# Shaping a minibinder for flavin reductase

A tyrosine marks this site on flavin reductase, at the head of a loop of valine, alanines, prolines and glycines. Nearby lie a leucine and a cluster of acidic side chains, so a binder faces both nonpolar and negatively charged surface.

Target sequence: MTIHGDHPFLPPESERSPVRRLRGRLASPVGLWTTEYDGKRAGLTVSSMLVADGEPGYVIGLLDPDSDLWETLREARTAVVSLLGEPHRQLADAFGYVAPAPGGPFRMIDWTDTTWGPAPVGVSTWAGCTLVDPDPPQVGWGLQVQLEIAHVEFAADDVPALVHRRGRYVTV

Starting 68-residue minibinder: RIEELAPHLSKRNLRRLRMYLDYAEKYGYLAEMDVTNPRIQEIFAKIFEKLGYDVETYGGFLYARKRR

Backbone model:
Amino acid sequence: MTIHGDHPFLPPESERSPVRRLRGRLASPVGLWTTEYDGKRAGLTVSSMLVADGEPGYVIGLLDPDSDLWETLREARTAVVSLLGEPHRQLADAFGYVAPAPGGPFRMIDWTDTTWGPAPVGVSTWAGCTLVDPDPPQVGWGLQVQLEIAHVEFAADDVPALVHRRGRYVTV
Amino acid sequence: RIEELAPHLSKRNLRRLRMYLDYAEKYGYLAEMDVTNPRIQEIFAKIFEKLGYDVETYGGFLYARKRR
Repeated sequence: MTIHGDHPFLPPESERSPVRRLRGRLASPVGLWTTEYDGKRAGLTVSSMLVADGEPGYVIGLLDPDSDLWETLREARTAVVSLLGEPHRQLADAFGYVAPAPGGPFRMIDWTDTTWGPAPVGVSTWAGCTLVDPDPPQVGWGLQVQLEIAHVEFAADDVPALVHRRGRYVTV
Repeated sequence: RIEELAPHLSKRNLRRLRMYLDYAEKYGYLAEMDVTNPRIQEIFAKIFEKLGYDVETYGGFLYARKRR
């Protein structure tokens, strides 16, 4: 059955809200937030995030209030934030829940347990963090979650970073 | 149409549900697909049951098998 050429469920760009169009043009990091509580692990690929330099430093991100990650993070009060690079596209899609991962996305790579939750083995850089406020404010459709950075682990490898822009991964 | 079955799901969870349903339709079953949020897990399970699957949940995972 052929659908008329006007049928894509996506409206033309000129019919989308200006804010959605602005968000699409903003090149964003590809972070992976992971945590564990009561023997259950949760993770989410987060692109609406930033790092605030300071003593202490912070990671700030916008999380879906209904995500598995937020549900677990609120209880765990800790998380690991990893910066994903070019080899991690499939991992980013799995933890973004846009590609299937039978057995869960945690089975795709090896993990080490840390004070702040599971950290991926072989990923370039990650931060161990503590949750500042378990009742964060809503900003737009998301929760503005603030994590205090307690520890940073640097890997020696220099892989191109993943950046998310206009629904695509690019590398820098 | 999936939005009508689950009108209170976020856009991300609707996309996730569509992806799980597509997998189950293609292979006839869904095994070890993670959904650790208990409210979302219950919603997904009920939708799969309505669509003709026998459903189990265990340890934050969803399992579904098409009924005969």

All structures and shifts in binding described here come from computation, not experiment. Each variant is built on and compared with the template, the best design so far.

## 1. Arg12 to Lys and Arg16 to His

What happens when the binder's first helix takes Arg12 to Lys and Arg16 to His?

The variant underperforms in silico and is dropped. In the template, Arg12 rests against target Leu44 and hydrogen-bonds to the Gly96 backbone, while Arg16 forms a salt bridge with target Asp68 and contacts Tyr97. The variant cannot be placed reliably. Short, mostly neutral histidine may lose the salt bridge, but either substitution could be responsible.

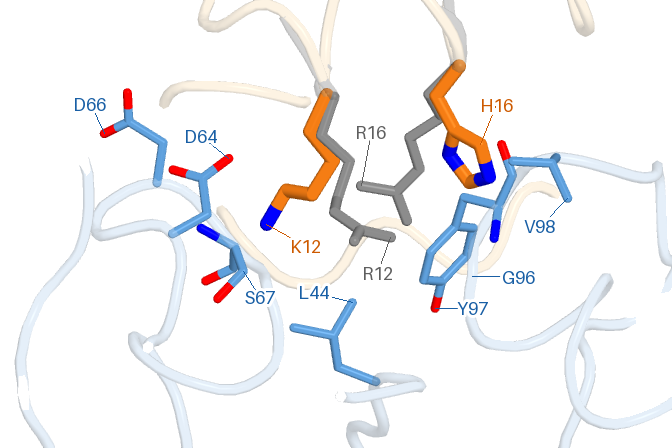
Arg12 to Lys and Arg16 to His overlaid on the template's pose, with old side chains gray, new ones orange and target residues, including Leu44 and Tyr97, blue. Each close-up shows one of several predicted models, with close polar atoms joined by dashes; the text follows the consensus of the predictions, so the two can differ.

## 2. Met19 to Ile

How does Met19 to Ile fare, further along that helix?

It underperforms in silico, so methionine stays. Met19 spreads over target Tyr97, Val98, Ala99 and Pro100. Isoleucine is also hydrophobic, which suggests a problem of shape, but no trustworthy structure shows the cause.

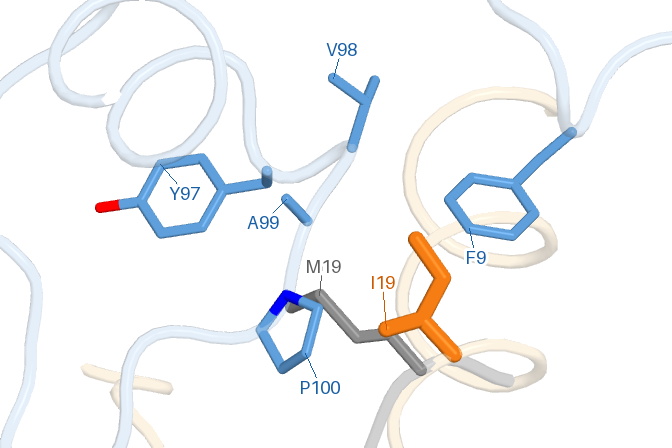
Met19 to Ile beside target Tyr97, Val98, Ala99 and Pro100.

## 3. Asn37 to Gln

What comes of lengthening a binder loop residue, Asn37 to Gln?

This substitution underperforms in silico and is not kept. Asn37 lies against target Glu71, and its backbone hydrogen-bonds to target Asp68. Glutamine carries the same amide one carbon further out, so reach may matter, although its position is unresolved.

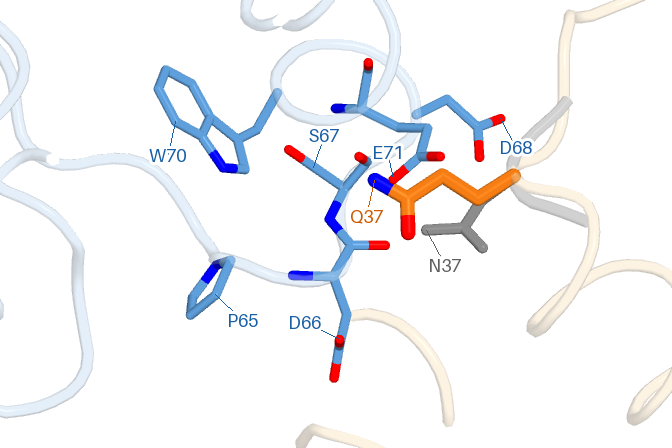
Asn37 to Gln overlaid on the template's pose near target Asp68 and Glu71.

## 4. Phe61 to Tyr

What does Phe61 to Tyr do in the binder's second strand?

In silico it underperforms, leaving the template unchanged. Phe61 sits against target Gly103, whose lack of a side chain lets a ring approach the backbone. An added hydroxyl might crowd that spot or lack a partner; the variant gives no dependable pose to check.

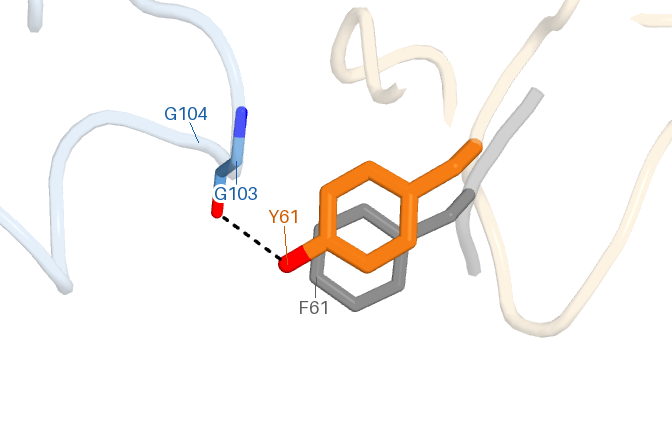
Phe61 to Tyr next to target Gly103 and Gly104.

## 5. Arg12 to Ile

How does the first helix respond to Arg12 to Ile?

The variant outperforms the template in silico and replaces it. Ile12 gives up arginine's hydrogen bond to target Gly96, but retains Leu44 and also nestles against Asp64, Ser67 and Tyr97, with its backbone hydrogen-bonding to Asp64. A compact hydrophobic side chain seems to suit the space between the target's leucine and tyrosine.

Elsewhere, binder Ser10 gains contact with target Asp66, and binder Arg15 with Tyr97. Binder Asp34 loses its hold on Tyr97, and Thr36 its packing against target Asp68.

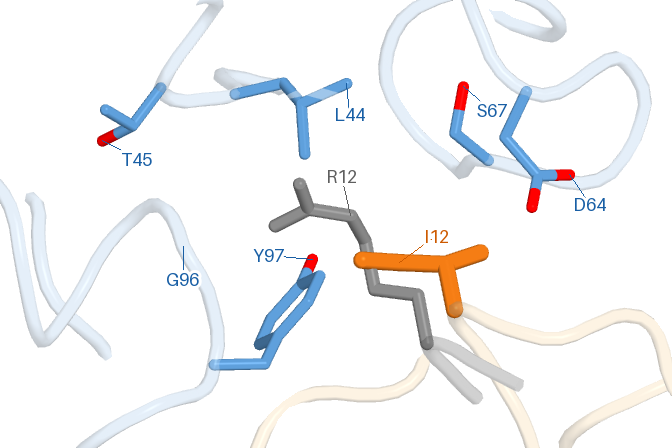
Arg12 to Ile among target Leu44, Asp64, Ser67 and Tyr97.

## 6. Ile12 to Ser and Asp34 to Glu

What follows from pairing Ile12 to Ser with Asp34 to Glu in a binder loop?

The pair underperforms in silico and is discarded. Ser12 touches and hydrogen-bonds to target Asp64 but loses Leu44, Ser67 and Tyr97, and binder Arg15 also parts from Tyr97. Glu34 only grazes target Gly104 and Pro105, and retains the negative charge that Asp34 holds near target Asp68. Lost hydrophobic contact is a plausible cause, though neither substitution is isolated.

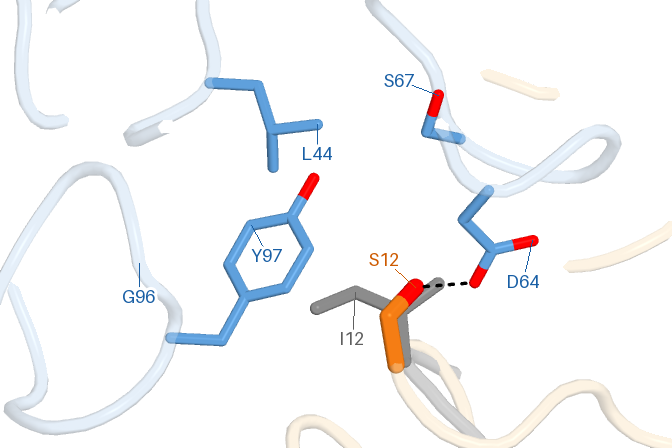
Ile12 to Ser with target Leu44, Asp64 and Tyr97.

## 7. Asp22 to Phe and Glu32 to Gln

What about Asp22 to Phe in the first helix, together with Glu32 to Gln in a loop?

This variant underperforms by a wide margin in silico, and the template stands. Asp22 merely brushes target Phe9, whereas Glu32 lies against target Gly103, bonds to it backbone to backbone and forms a salt bridge with Arg107. Losing that charge pairing could hurt, as could an exposed phenylalanine. No reliable complex emerges to separate these ideas.

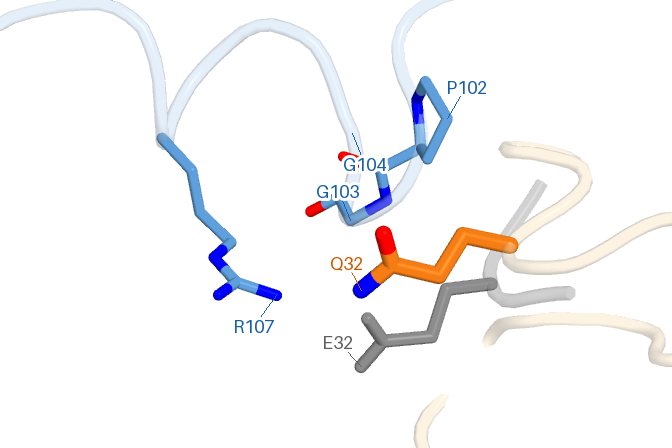
Glu32 to Gln overlaid on the template's pose by target Gly103 and Arg107.

## 8. Lys11 to Asp

Does reversing a charge in the first helix, Lys11 to Asp, matter?

The variant roughly ties in silico, so lysine remains. Lys11 skims target Asp64 and Trp141, and Asp11 comes just as loosely to target Met1, Arg20 and Asp64. Such marginal contact may explain the indifference to charge.

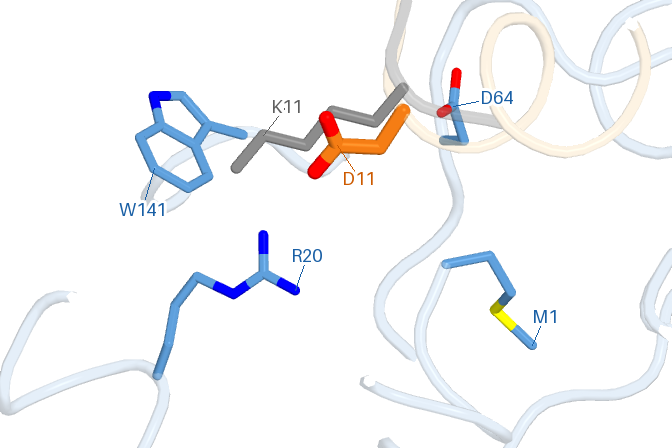
Lys11 to Asp near target Met1, Arg20, Asp64 and Trp141.

## 9. Thr36 to Lys

How does Thr36 to Lys play out in the binder loop?

It underperforms heavily in silico and is rejected. Thr36 leans on target Lys40 and hydrogen-bonds to Asp68 through both backbone and side chain. Lysine removes the hydroxyl and may bring positive charge too near target Lys40, though the variant's placement is uncertain.

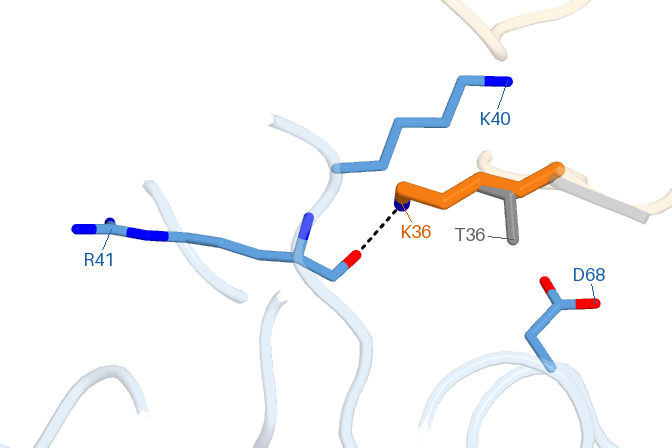
Thr36 to Lys beside target Lys40, Arg41 and Asp68.

## 10. Asn37 to Pro

What is the effect of Asn37 to Pro, one position along?

Proline underperforms greatly in silico, so asparagine is retained. In this template Asn37 hydrogen-bonds to target Glu71; the variant has no convincing pose. Proline lacks both the side-chain amide and a backbone NH, and it constrains the loop. Together with the glutamine result, this suggests that asparagine's particular geometry matters.

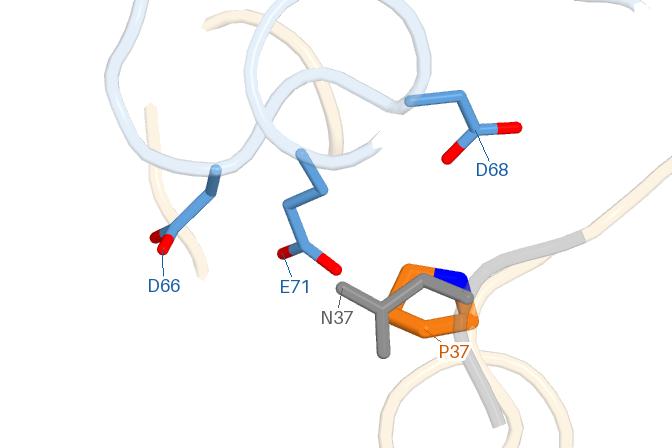
Asn37 to Pro near target Asp66, Asp68 and Glu71.

## 11. Asp34 to Gln

What happens when the same loop takes Asp34 to Gln?

The substitution outperforms in silico and joins Ile12 in the template. Asp34 sits close to the like charge of target Asp68, while neutral Gln34 hydrogen-bonds to the backbone of target Arg41. Trading repulsion for a hydrogen bond probably explains the gain.

Binder Arg16 also gains a hydrogen bond to target Tyr97, and binder Ala31 and Phe61 reach target Pro102 and Gly104, respectively. Packing is lost between binder Glu32 and target Gly103, and between binder Met33 and target Pro100.

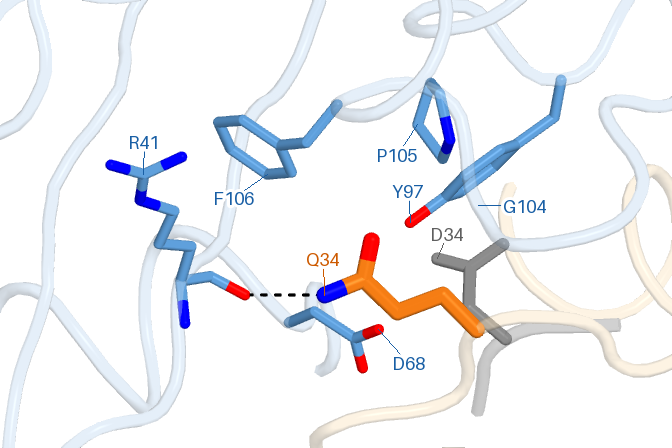
Asp34 to Gln with target Arg41, Asp68 and Pro105.

## 12. Ile40 to Val and Phe61 to Tyr

How does Ile40 to Val, in the second helix, fare alongside Phe61 to Tyr?

Together they underperform in silico, and neither is carried forward. Val40 loses isoleucine's faint contact with target Asp66. Tyr61 keeps target Gly103 but loses Gly104, and binder Ser10 no longer hydrogen-bonds to target Asp64. Tyrosine is the likelier culprit given its earlier result alone, although valine may contribute.

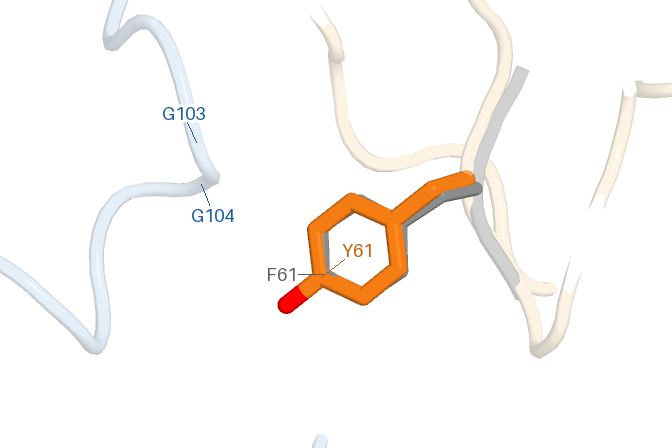
Phe61 to Tyr beside target Gly103 and Gly104.

## 13. Gly59 to Pro

What does stiffening a binder loop with Gly59 to Pro do?

The result is about level in silico, and glycine stays. Gly59 scarcely reaches target Lys40, and proline has no lasting target contact. Binder Gln34 gains contact with target Pro105, and Asn37 a hydrogen bond to target Glu71. Meanwhile, binder Ser10 and Arg15 lose hydrogen bonds to target Asp64 and Gly96, and binder Arg18 leaves target Phe9. These shifts may offset one another.

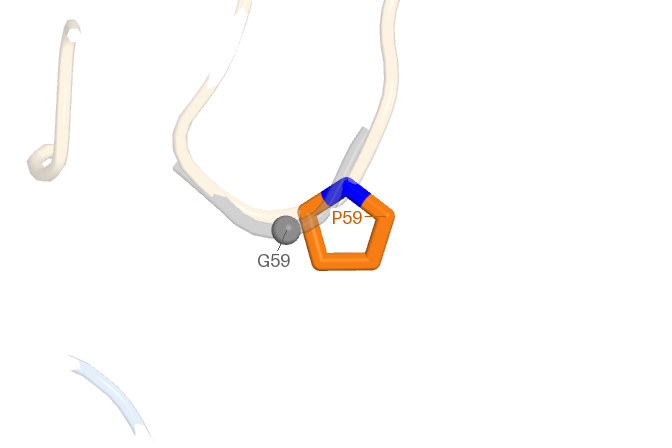
Gly59 to Pro, with no target residue close enough to draw.

## 14. Ile2 to Trp

Does a large ring near the binder's N terminus, Ile2 to Trp, change the outcome?

It performs on a par with the template in silico and is not adopted. Ile2 makes no consistent contact, whereas Trp2 settles against target Phe9. The contacts do not explain why this aromatic pairing brings no benefit.

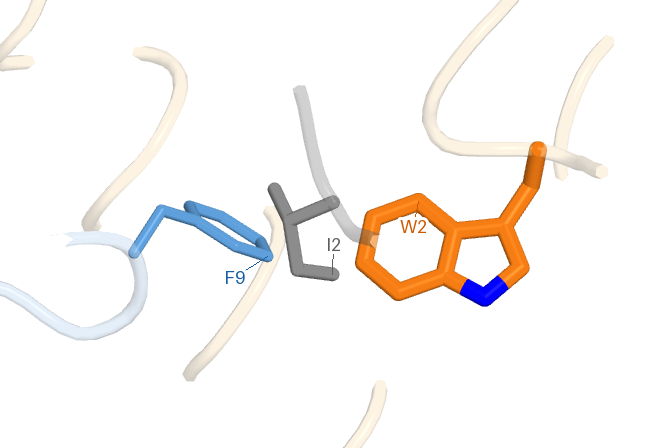
Ile2 to Trp by target Phe9, with the old binder overlaid on the new pose.

## 15. Ser10 to Thr and Met19 to Val

What results from Ser10 to Thr, just before the first helix, combined with Met19 to Val?

The combination outperforms in silico and becomes the template. Thr10 preserves serine's hydrogen bond to target Asp64 and contact with Asp66, and adds packing against Asp64. Val19 covers target Val98, Ala99 and Pro100 but no longer reaches Tyr97. Binder Arg15, Met33 and Gln34 gain contact with target Val98, Pro100 and Pro105, respectively, while binder Arg16 loses its hydrogen bond to Tyr97.

Neither substitution can take sole credit. Valine is beta-branched like the isoleucine tried earlier, so its smaller size may fit better, or threonine may outweigh a cost.

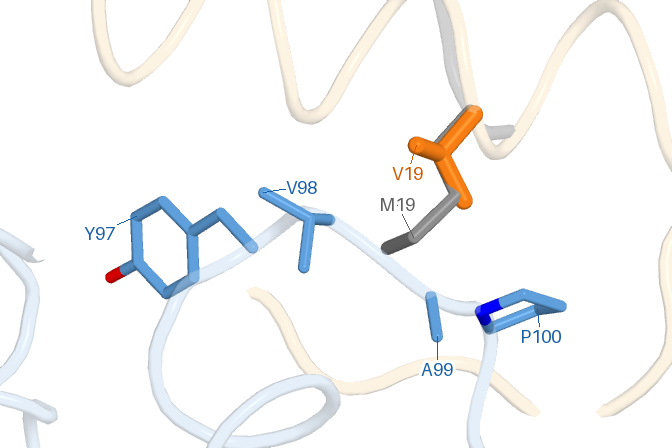
Met19 to Val alongside target Tyr97, Val98, Ala99 and Pro100.

## 16. Arg16 to Lys and Tyr23 to Pro

How does the first helix take Arg16 to Lys with Tyr23 to Pro?

The variant underperforms severely in silico, and the template holds. Arg16 pairs with target Asp68 and lies against Tyr97, while binder Tyr23 covers target Pro100 and Pro102. Lysine keeps the charge but lacks arginine's flat guanidinium group; proline removes the aromatic ring and may disrupt the helix. Either could be responsible, and no credible pose is available.

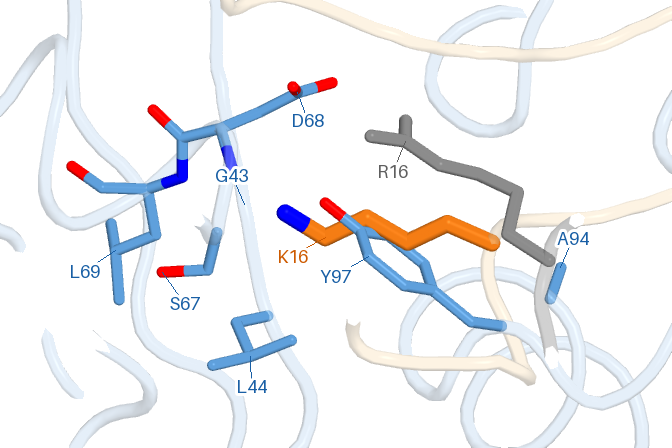
Arg16 to Lys overlaid on the template's pose near target Asp68 and Tyr97.

## What this target wants

The best design carries Ser10 to Thr, Arg12 to Ile, Met19 to Val and Asp34 to Gln. It far outperforms the start in silico, with a confidently predicted interface.

Its sequence: RIEELAPHLTKINLRRLRVYLDYAEKYGYLAEMQVTNPRIQEIFAKIFEKLGYDVETYGGFLYARKRR

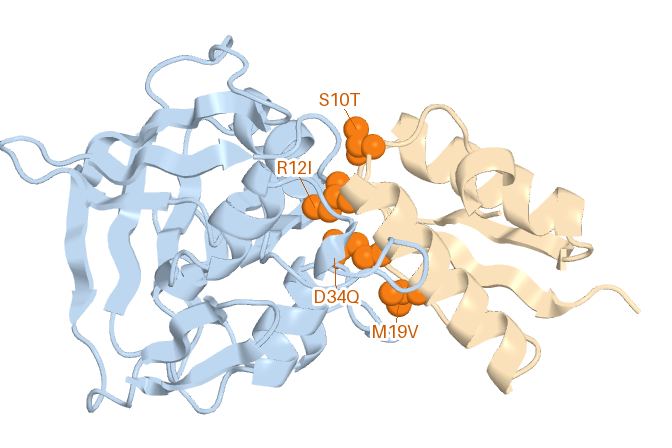
The final complex, with the target pale blue, the binder pale orange and side chains that differ from the start as orange spheres.

Along the binder's first helix, the predictions favor a compact hydrophobic residue at position 12, against target Leu44 and Tyr97. They favor Thr10 and Val19 as a pair, the first hydrogen-bonding to target Asp64 and the second covering target Val98 through Pro100. The best design also retains Arg16 opposite target Asp68 and Tyr23 over the target's prolines, though neither is tested alone.

Beyond that helix, the predictions favor neutral polar side chains: Gln34 for the backbone of target Arg41, and Thr36 and Asn37 for target Asp68 and Glu71. Phenylalanine at binder position 61 suits target Gly103 and Gly104.

They disfavor an acid at binder position 34, isoleucine at 19, lysine at 36, glutamine or proline at 37 and tyrosine at 61. Paired substitutions also suggest caution about replacing Glu32 or putting proline in the first helix. The substitutions at peripheral positions 2, 11 and 59 leave predicted binding about the same.